Engineer: The target is a UPF0033 domain-containing protein from Sulfuracidifex: MRSEVNLVGLCCSVPQLIVYSKVKKMKDNDVLEVVVERGSSQEQDVVMVIKKFGIDLVYSDEGDLRRYVIELPKARPRGLP

The starting antibody Fv, numbered sequentially along each chain, is: VH: QVQLVESGGGLIQPGGSLRLSCAASGFDVSISNMSWVRQAPGKGLEWVSVITYRGSTNYADSVKGRFTISRDNSKNTLYLQMNSLRAEDTAVYYCARLMLVAALFNYWGQGTLVTVSS VL: QSALTQPPSASGSPGQSVTISCTGTSSDFGGSNYVSWYQQHPGKAPKLMIYEVSRRPSGVPDRFSGSKSGNTASLTVSGLQAEDEADYYCSSGDSSLLTFVFGGGTKLTVL

A model of the two together, with the target as the first chain:
């Protein structure tokens, strides 16, 4: 299944919780696209989740927005918030 | 700072065997989808093999039964065991990391040359 | 297993646009939009230029663009520069079958 989550305009801890929840529920052959404002706190939250899960990804820029394409998380890091 | 460094290439006679290694750094091979892609001198790219993060494998028809892809997670290293080598296996062999569902190869090594000649 | 079909060569003058085609079957494309393009300079490893038909990885100049219509994908290089002279490969695959295919390659010459 392919899905998109748009984090533009969200702040604080909400983007990290959304991305973490989405990634944790991913199954085989799932693809998740995450849209953030480039250089924003939402992007920092996405990068943090990506690193914690060891996720394969590519990303591309669409003006001021950045689109991450994420595949199934391969590991479950210990102590993830 | 993802790096992939292939080694183990060389000159071998037809019917011989070689094992290629791909040392990875900057990521964990045990949770990655990995592939071998080869390129005969002056020719195009040819996909050779894949190993998924779950350990499933597949091979191009031209090498099935002769080549085996594997990994050693403690050494963060991918391998290609090549048996019953033929002249048409002569190529530069690239190690690559792939995004499996998107079917793309986002990181490549510099390659190692295998020459099969009598 | 088959190769995707590309023209063996293409050329253009600096500043012009060149389009390279990549044709296969529905099964070659895994019944989907998973087409990628790679640039390879002599003696170097391939570099990802386009993924998912038309998306450009960060760091790839916007003069590289991709499209697909039916079973033909296209790479367009606009505003040709000397450094664009390289070999170009399309690729696709099927994650259910664990099979992957490259095109035969196109040598792009900048005149």
């Amino acid at each position: 299944m392919r899905s998109e989550v748009n984090l533009v305009g969200l702040c604080c801890s909400v983007p990290q919780l959304i991305v973490y929840s989405k990634v944790k529920k991913m199954k085989d052959n799932d693809v998740l696209e995450v849209v953030v404002e480039r250089g924003s706190s939402q992007e920092q939250d996405v990068v943090m989740v990506i690193k914690k899960f060891g996720i394969d990804l590519v990303y591309s820029d669409e003006g001021d927005l950045r689109r991450y394409v994420i595949e199934l998380p391969k590991a479950r890091p210990r102590g993830l918030p | 700072q993802v790096q992939l460094v292939e080694s183990g290439g060389g000159l071998i006679q037809p019917g011989g065997s070689l094992r290629l290694s791909c040392a990875a750094s900057g990521f964990d091979v045990s949770i990655s989808n990995m592939s071998w892609v080869r390129q005969a001198p002056g020719k195009g790219l040819e996909w050779v093999s894949v190993i998924t993060y779950r350990g499933s494998t597949n091979y191009a028809d031209s090498v099935k039964g002769r080549f085996t892809i594997s990994r050693d997670n403690s050494k963060n290293t991918l391998y290609l065991q090549m048996n019953s080598l033929r002249a048409e296996d002569t190529a530069v062999y690239y190690c690559a990391r792939l995004m499996l569902v998107a079917a793309l190869f986002n990181y490549w090594g510099q390659g190692t040359l295998v020459t099969v000649s009598s | 297993q088959s190769a995707l079909t590309q023209p063996p060569s293409a050329s253009g003058s600096p500043g012009q646009s060149v389009t390279i085609s990549c044709t296969g079957t529905s099964s070659d494309f895994g019944g989907s939009n998973y087409v990628s393009w790679y640039q390879q300079h002599p003696g170097k490893a391939p570099k990802l230029m386009i993924y998912e038909v038309s998306r450009r990885p960060s760091g790839v100049p916007d003069r590289f663009s991709g499209s697909k219509s039916g079973n033909t994908a296209s790479l367009t290089v606009s505003g040709l520069q000397a450094e664009d002279e390289a070999d170009y490969y399309c690729s696709s695959g099927d994650s259910s079958l664990l099979t992957f295919v490259f095109g035969g390659g196109t040598k792009l010459t900048v005149l």

How does it sit?

Analyst: Structures and outcomes here are all computed predictions about the interface, not measurements. CDR-H3 lies across target V58 and V69, hydrogen-bonding through its backbone to target E71. Heavy R54 and R97 form salt bridges with target D28 and D56. The light chain meets the target's V58–S60 strand, R2 and E33.

Engineer: What happens with heavy N106→V and light Y51→S?

Analyst: The mutant comes out behind the start in the prediction, with no reliable pose. Heavy N106 only grazes target L57, whereas light Y51, a framework residue, rests on target V58 and hydrogen-bonds to S60. Losing that ring may be the cost, but the swaps aren't separated.

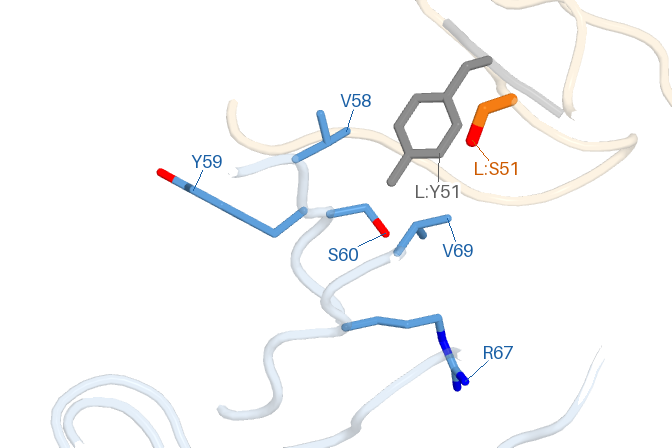
Light Y51→S near target V58, Y59 and S60, with the old side chain gray, the new one orange and target residues blue. Here and below, any dashes link polar atoms that lie close in one sampled model; a bond that most other predictions lack is treated as absent in the text.

Engineer: And light S58→G, in CDR-L2?

Analyst: It comes out ahead and becomes the baseline. Glycine gives up serine's packing on target Y59 but keeps their backbone-to-backbone hydrogen bond, and heavy R54 gains packing on target D28. Glycine's flexibility may ease that backbone pairing.

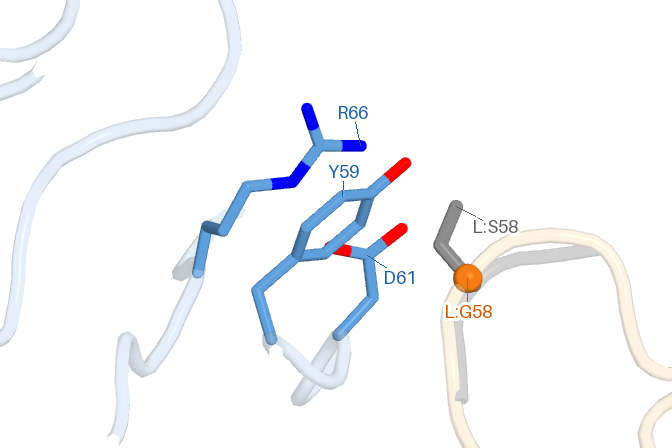
Light S58→G beside target Y59, D61 and R66.

Engineer: Heavy M99→K, in CDR-H3?

Analyst: The prediction puts it far behind, without a dependable pose. Methionine lies against target D56, L57, V58, V69 and E71. Despite the nearby acids, burying a charge on that partly hydrophobic patch is probably costly.

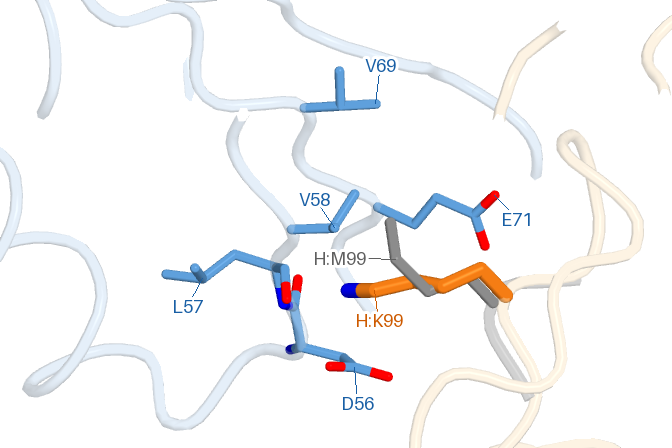
Heavy M99→K laid onto the earlier pose, with target D56, L57, V58, V69 and E71.

Engineer: What about light Y51→N?

Analyst: That also falls far behind, and its placement is uncertain. Tyrosine packs on target V58 and S60 and hydrogen-bonds to the latter. Asparagine can form hydrogen bonds too, but likely cannot replace the ring's reach and broad surface.

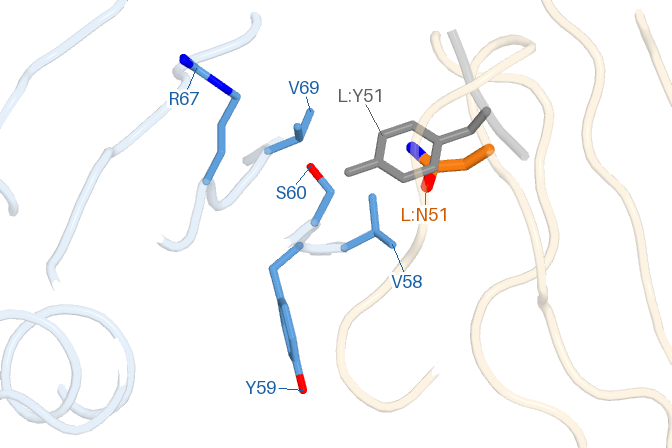
Light Y51→N near target V58, Y59 and S60.

Engineer: Heavy L100→D?

Analyst: It comes out far behind the baseline, with no trustworthy pose. Leucine's contact is a backbone hydrogen bond to target E71. Aspartate could be repelled by that glutamate, or could disturb the loop's shape.

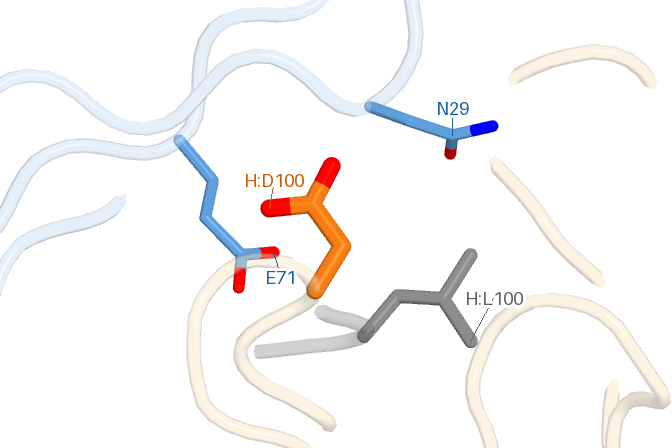
Heavy L100→D laid onto the earlier pose, beside target N29 and E71.

Engineer: Suppose heavy L100→K comes with light G58→Y.

Analyst: The pair lands far behind, again without a convincing pose. Both original residues bond through their backbones, heavy L100 to target E71 and light G58 to target Y59. Either replacement might upset that geometry, so a positive charge at heavy 100 isn't judged alone.

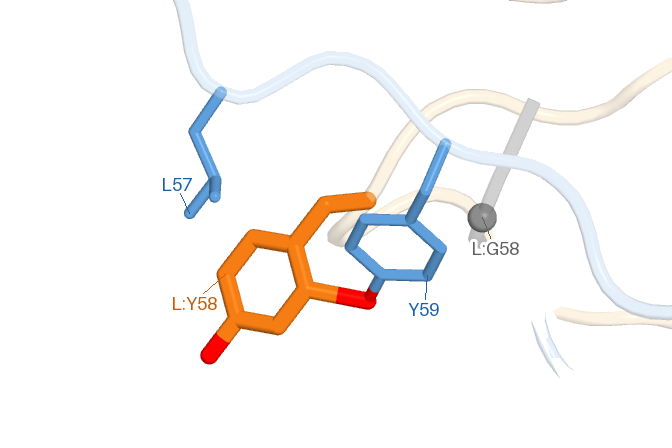
Light G58→Y near target L57 and Y59.

Engineer: How about heavy N33→Y, heavy A102→L and light Y51→F?

Analyst: This mutant comes out far ahead in the prediction, and all three swaps enter the baseline. In CDR-H1, heavy N33 just brushes target E71, while tyrosine packs on P73. Heavy L102 keeps alanine's backbone bond to target E71 and reaches V69. Light F51 loses the hydroxyl's bond to target S60 but covers V58, Y59 and S60, and light R55 now bonds to that serine. Added nonpolar packing plausibly helps, though no swap earns individual credit.

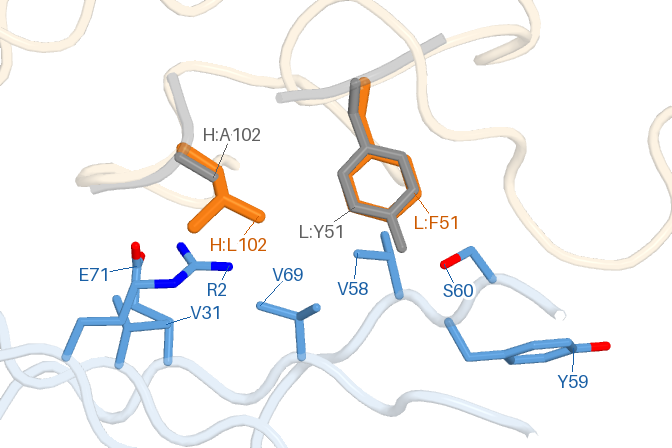
Light Y51→F and heavy A102→L among target V58, Y59, S60, V69 and E71.

Engineer: Next, heavy V101→N with light F51→I and P57→T?

Analyst: Together they come out far behind. Heavy N101 gains a hydrogen bond to target D28's backbone but loses valine's packing on V31. Light I51 retains only target V58 from the ring's contacts, and light 57 skims target Y59 either way. The reduced packing may outweigh the new bond.

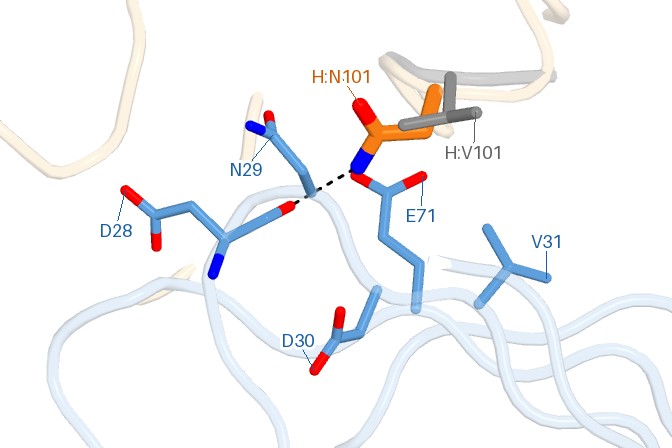
Heavy V101→N near target D28, N29, V31 and E71.

Engineer: Heavy M99→L and L100→N, plus light R56→H?

Analyst: The prediction leaves this one far behind. Heavy L99 loses methionine's contact with target L57. Heavy N100 keeps the backbone bond to target E71, although heavy L102 loses its own. Light 56 stays marginal to target Y59–D61. These modest shifts don't clearly explain so large a drop.

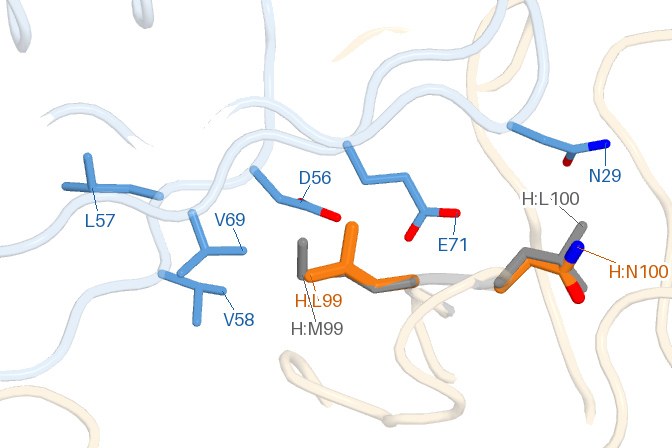
Heavy M99→L and L100→N near target D56, L57, V58 and E71.

Engineer: What of heavy S32→I, heavy L104→F and light F51→L?

Analyst: They finish far behind the baseline. Heavy 32 loses its faint touch on target P73, and heavy 104 newly reaches V58. Light L51 keeps no steady target contact, while heavy R97 and M99 lose packing on target D56. Hydrophobicity alone seems not to replace the ring at light 51, though the other swaps may contribute.

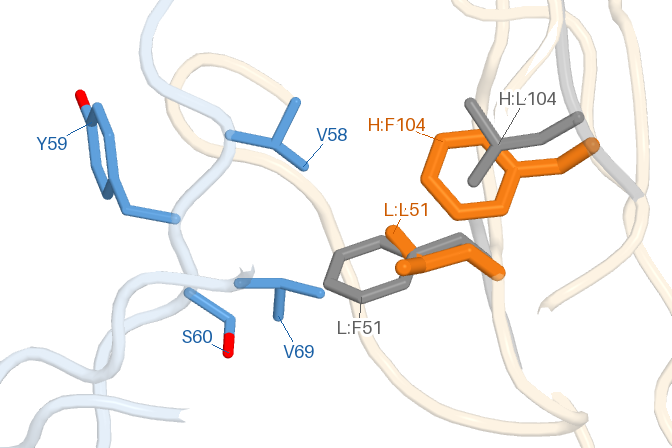
Light F51→L and heavy L104→F near target V58, Y59, S60 and V69.

Engineer: And heavy Y53→L, in CDR-H2, with light R55→K?

Analyst: That combination comes out far behind. Heavy Y53 hydrogen-bonds to target D28 and packs on D28, P73 and K74; leucine only packs, on P73 and A75. Light K55 preserves the salt bridge to target E33 but drops the bond to S60. Either lost hydrogen bond could matter.

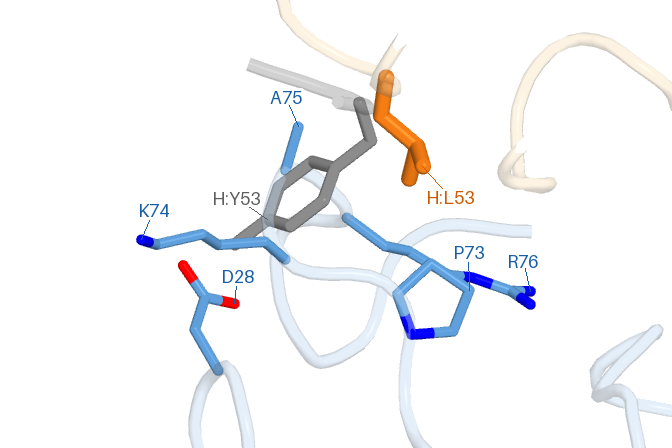
Heavy Y53→L beside target D28, P73, K74 and A75.

Engineer: What if heavy Y53→L accompanies heavy M99→W?

Analyst: It too ends up far behind. Heavy L53 again lacks the bond to target D28, touching just P73. Tryptophan extends methionine's contacts to target V69 and I70, but light F51 loses target Y59 and S60, and heavy L102 its bond to E71. The bulk may displace its neighbours.

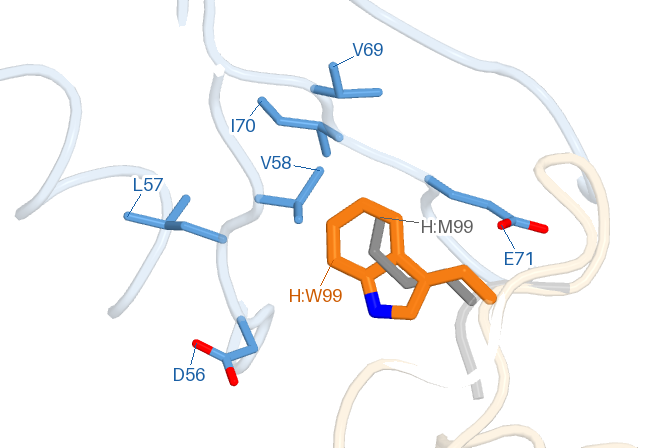
Heavy M99→W against target D56, L57, V58, V69, I70 and E71.

Engineer: Heavy Y53→N with light P57→L?

Analyst: This pair comes out ahead, and both swaps join the baseline. Heavy N53 sheds some of tyrosine's packing but keeps target P73 and the bond to D28, adding another to K74's backbone. Light L57 packs on target V58, where proline only grazed Y59. Either swap may drive the gain, but heavy 53 appears to need hydrogen bonding more than a ring.

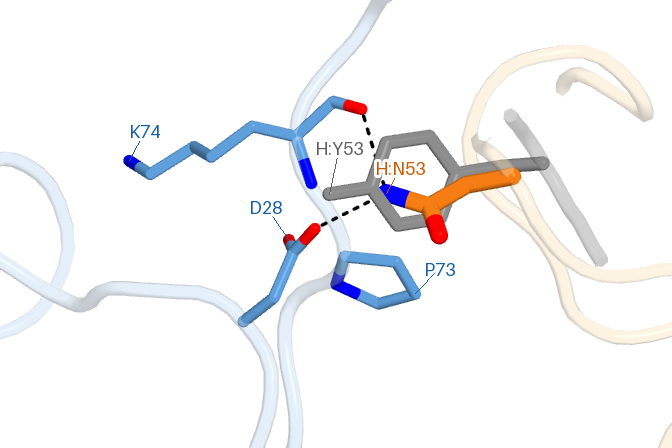
Heavy Y53→N beside target D28, P73 and K74.

Engineer: Heavy Y107→P and light R55→Y?

Analyst: In the prediction they fall far behind. Proline loses heavy Y107's packing on target D56. Light Y55 rests on target S60 and R67 and removes a like-charge pairing with R2, but forfeits the salt bridge to E33 and the side-chain bond to S60. Heavy N53 also loses its bond to target D28. Those polar losses may count, as may proline's constraint on CDR-H3.

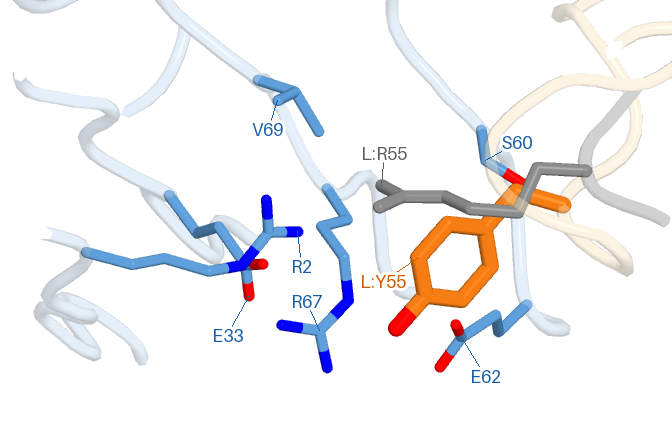
Light R55→Y among target R2, E33, S60 and R67.

Engineer: And heavy V101→M?

Analyst: It comes out about level, so valine stays. Methionine makes the same contacts with target N29, V31 and E71, suggesting room for either nonpolar side chain. Heavy L102 loses its packing and backbone bond to target E71, so that loss alone probably doesn't explain the earlier drops.

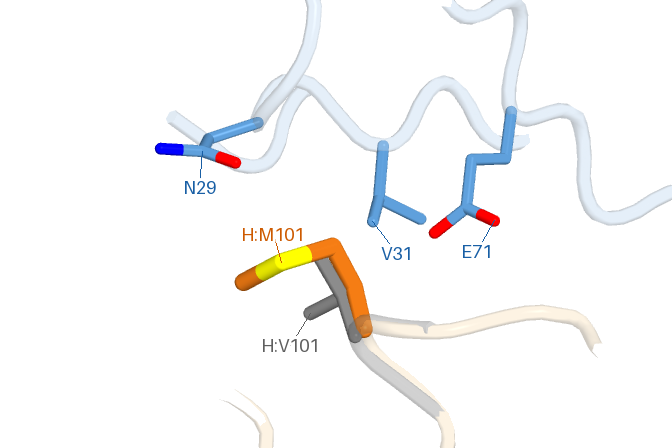
Heavy V101→M near target N29, V31 and E71.

Engineer: Which design is best overall?

Analyst: The one carrying heavy N33→Y, Y53→N and A102→L with light Y51→F, P57→L and S58→G. It comes out far ahead of the start, with a confidently predicted interface: VH: QVQLVESGGGLIQPGGSLRLSCAASGFDVSISYMSWVRQAPGKGLEWVSVITNRGSTNYADSVKGRFTISRDNSKNTLYLQMNSLRAEDTAVYYCARLMLVLALFNYWGQGTLVTVSS VL: QSALTQPPSASGSPGQSVTISCTGTSSDFGGSNYVSWYQQHPGKAPKLMIFEVSRRLGGVPDRFSGSKSGNTASLTVSGLQAEDEADYYCSSGDSSLLTFVFGGGTKLTVL

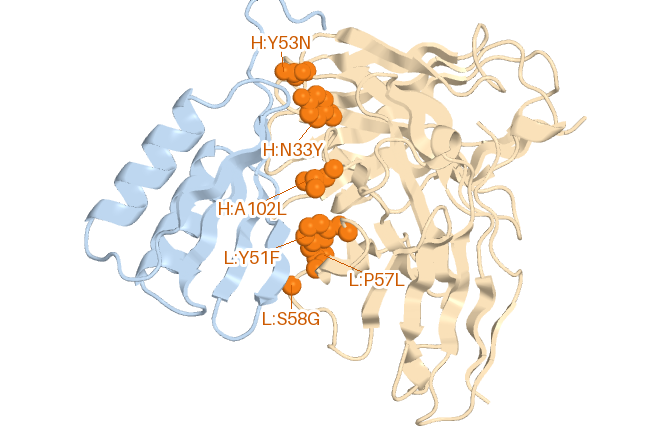
The final complex, target pale blue and binder pale orange, with side chains that differ from the start as orange spheres.

Engineer: What does this target want from a binder?

Analyst: The predictions favor nonpolar cover over target V31, V58 and V69: methionine at heavy 99, valine or methionine at heavy 101, leucines at heavy 102 and light 57, and an aromatic ring at light 51. The best design also sets heavy Y33 on target P73. Backbone bonds run from CDR-H3 to target E71 and from light 58, preferably glycine, to target Y59.

Around that core, they favor a hydrogen-bonding side chain at heavy 53 for target D28, and keep heavy R54, heavy R97 and light R55 paired with target D28, D56 and E33. The clearest things to avoid are lysine at heavy 99, aspartate at heavy 100 and loss of the ring at light 51. Leucine at heavy 53 also looks unfavorable, though it appears only alongside other swaps.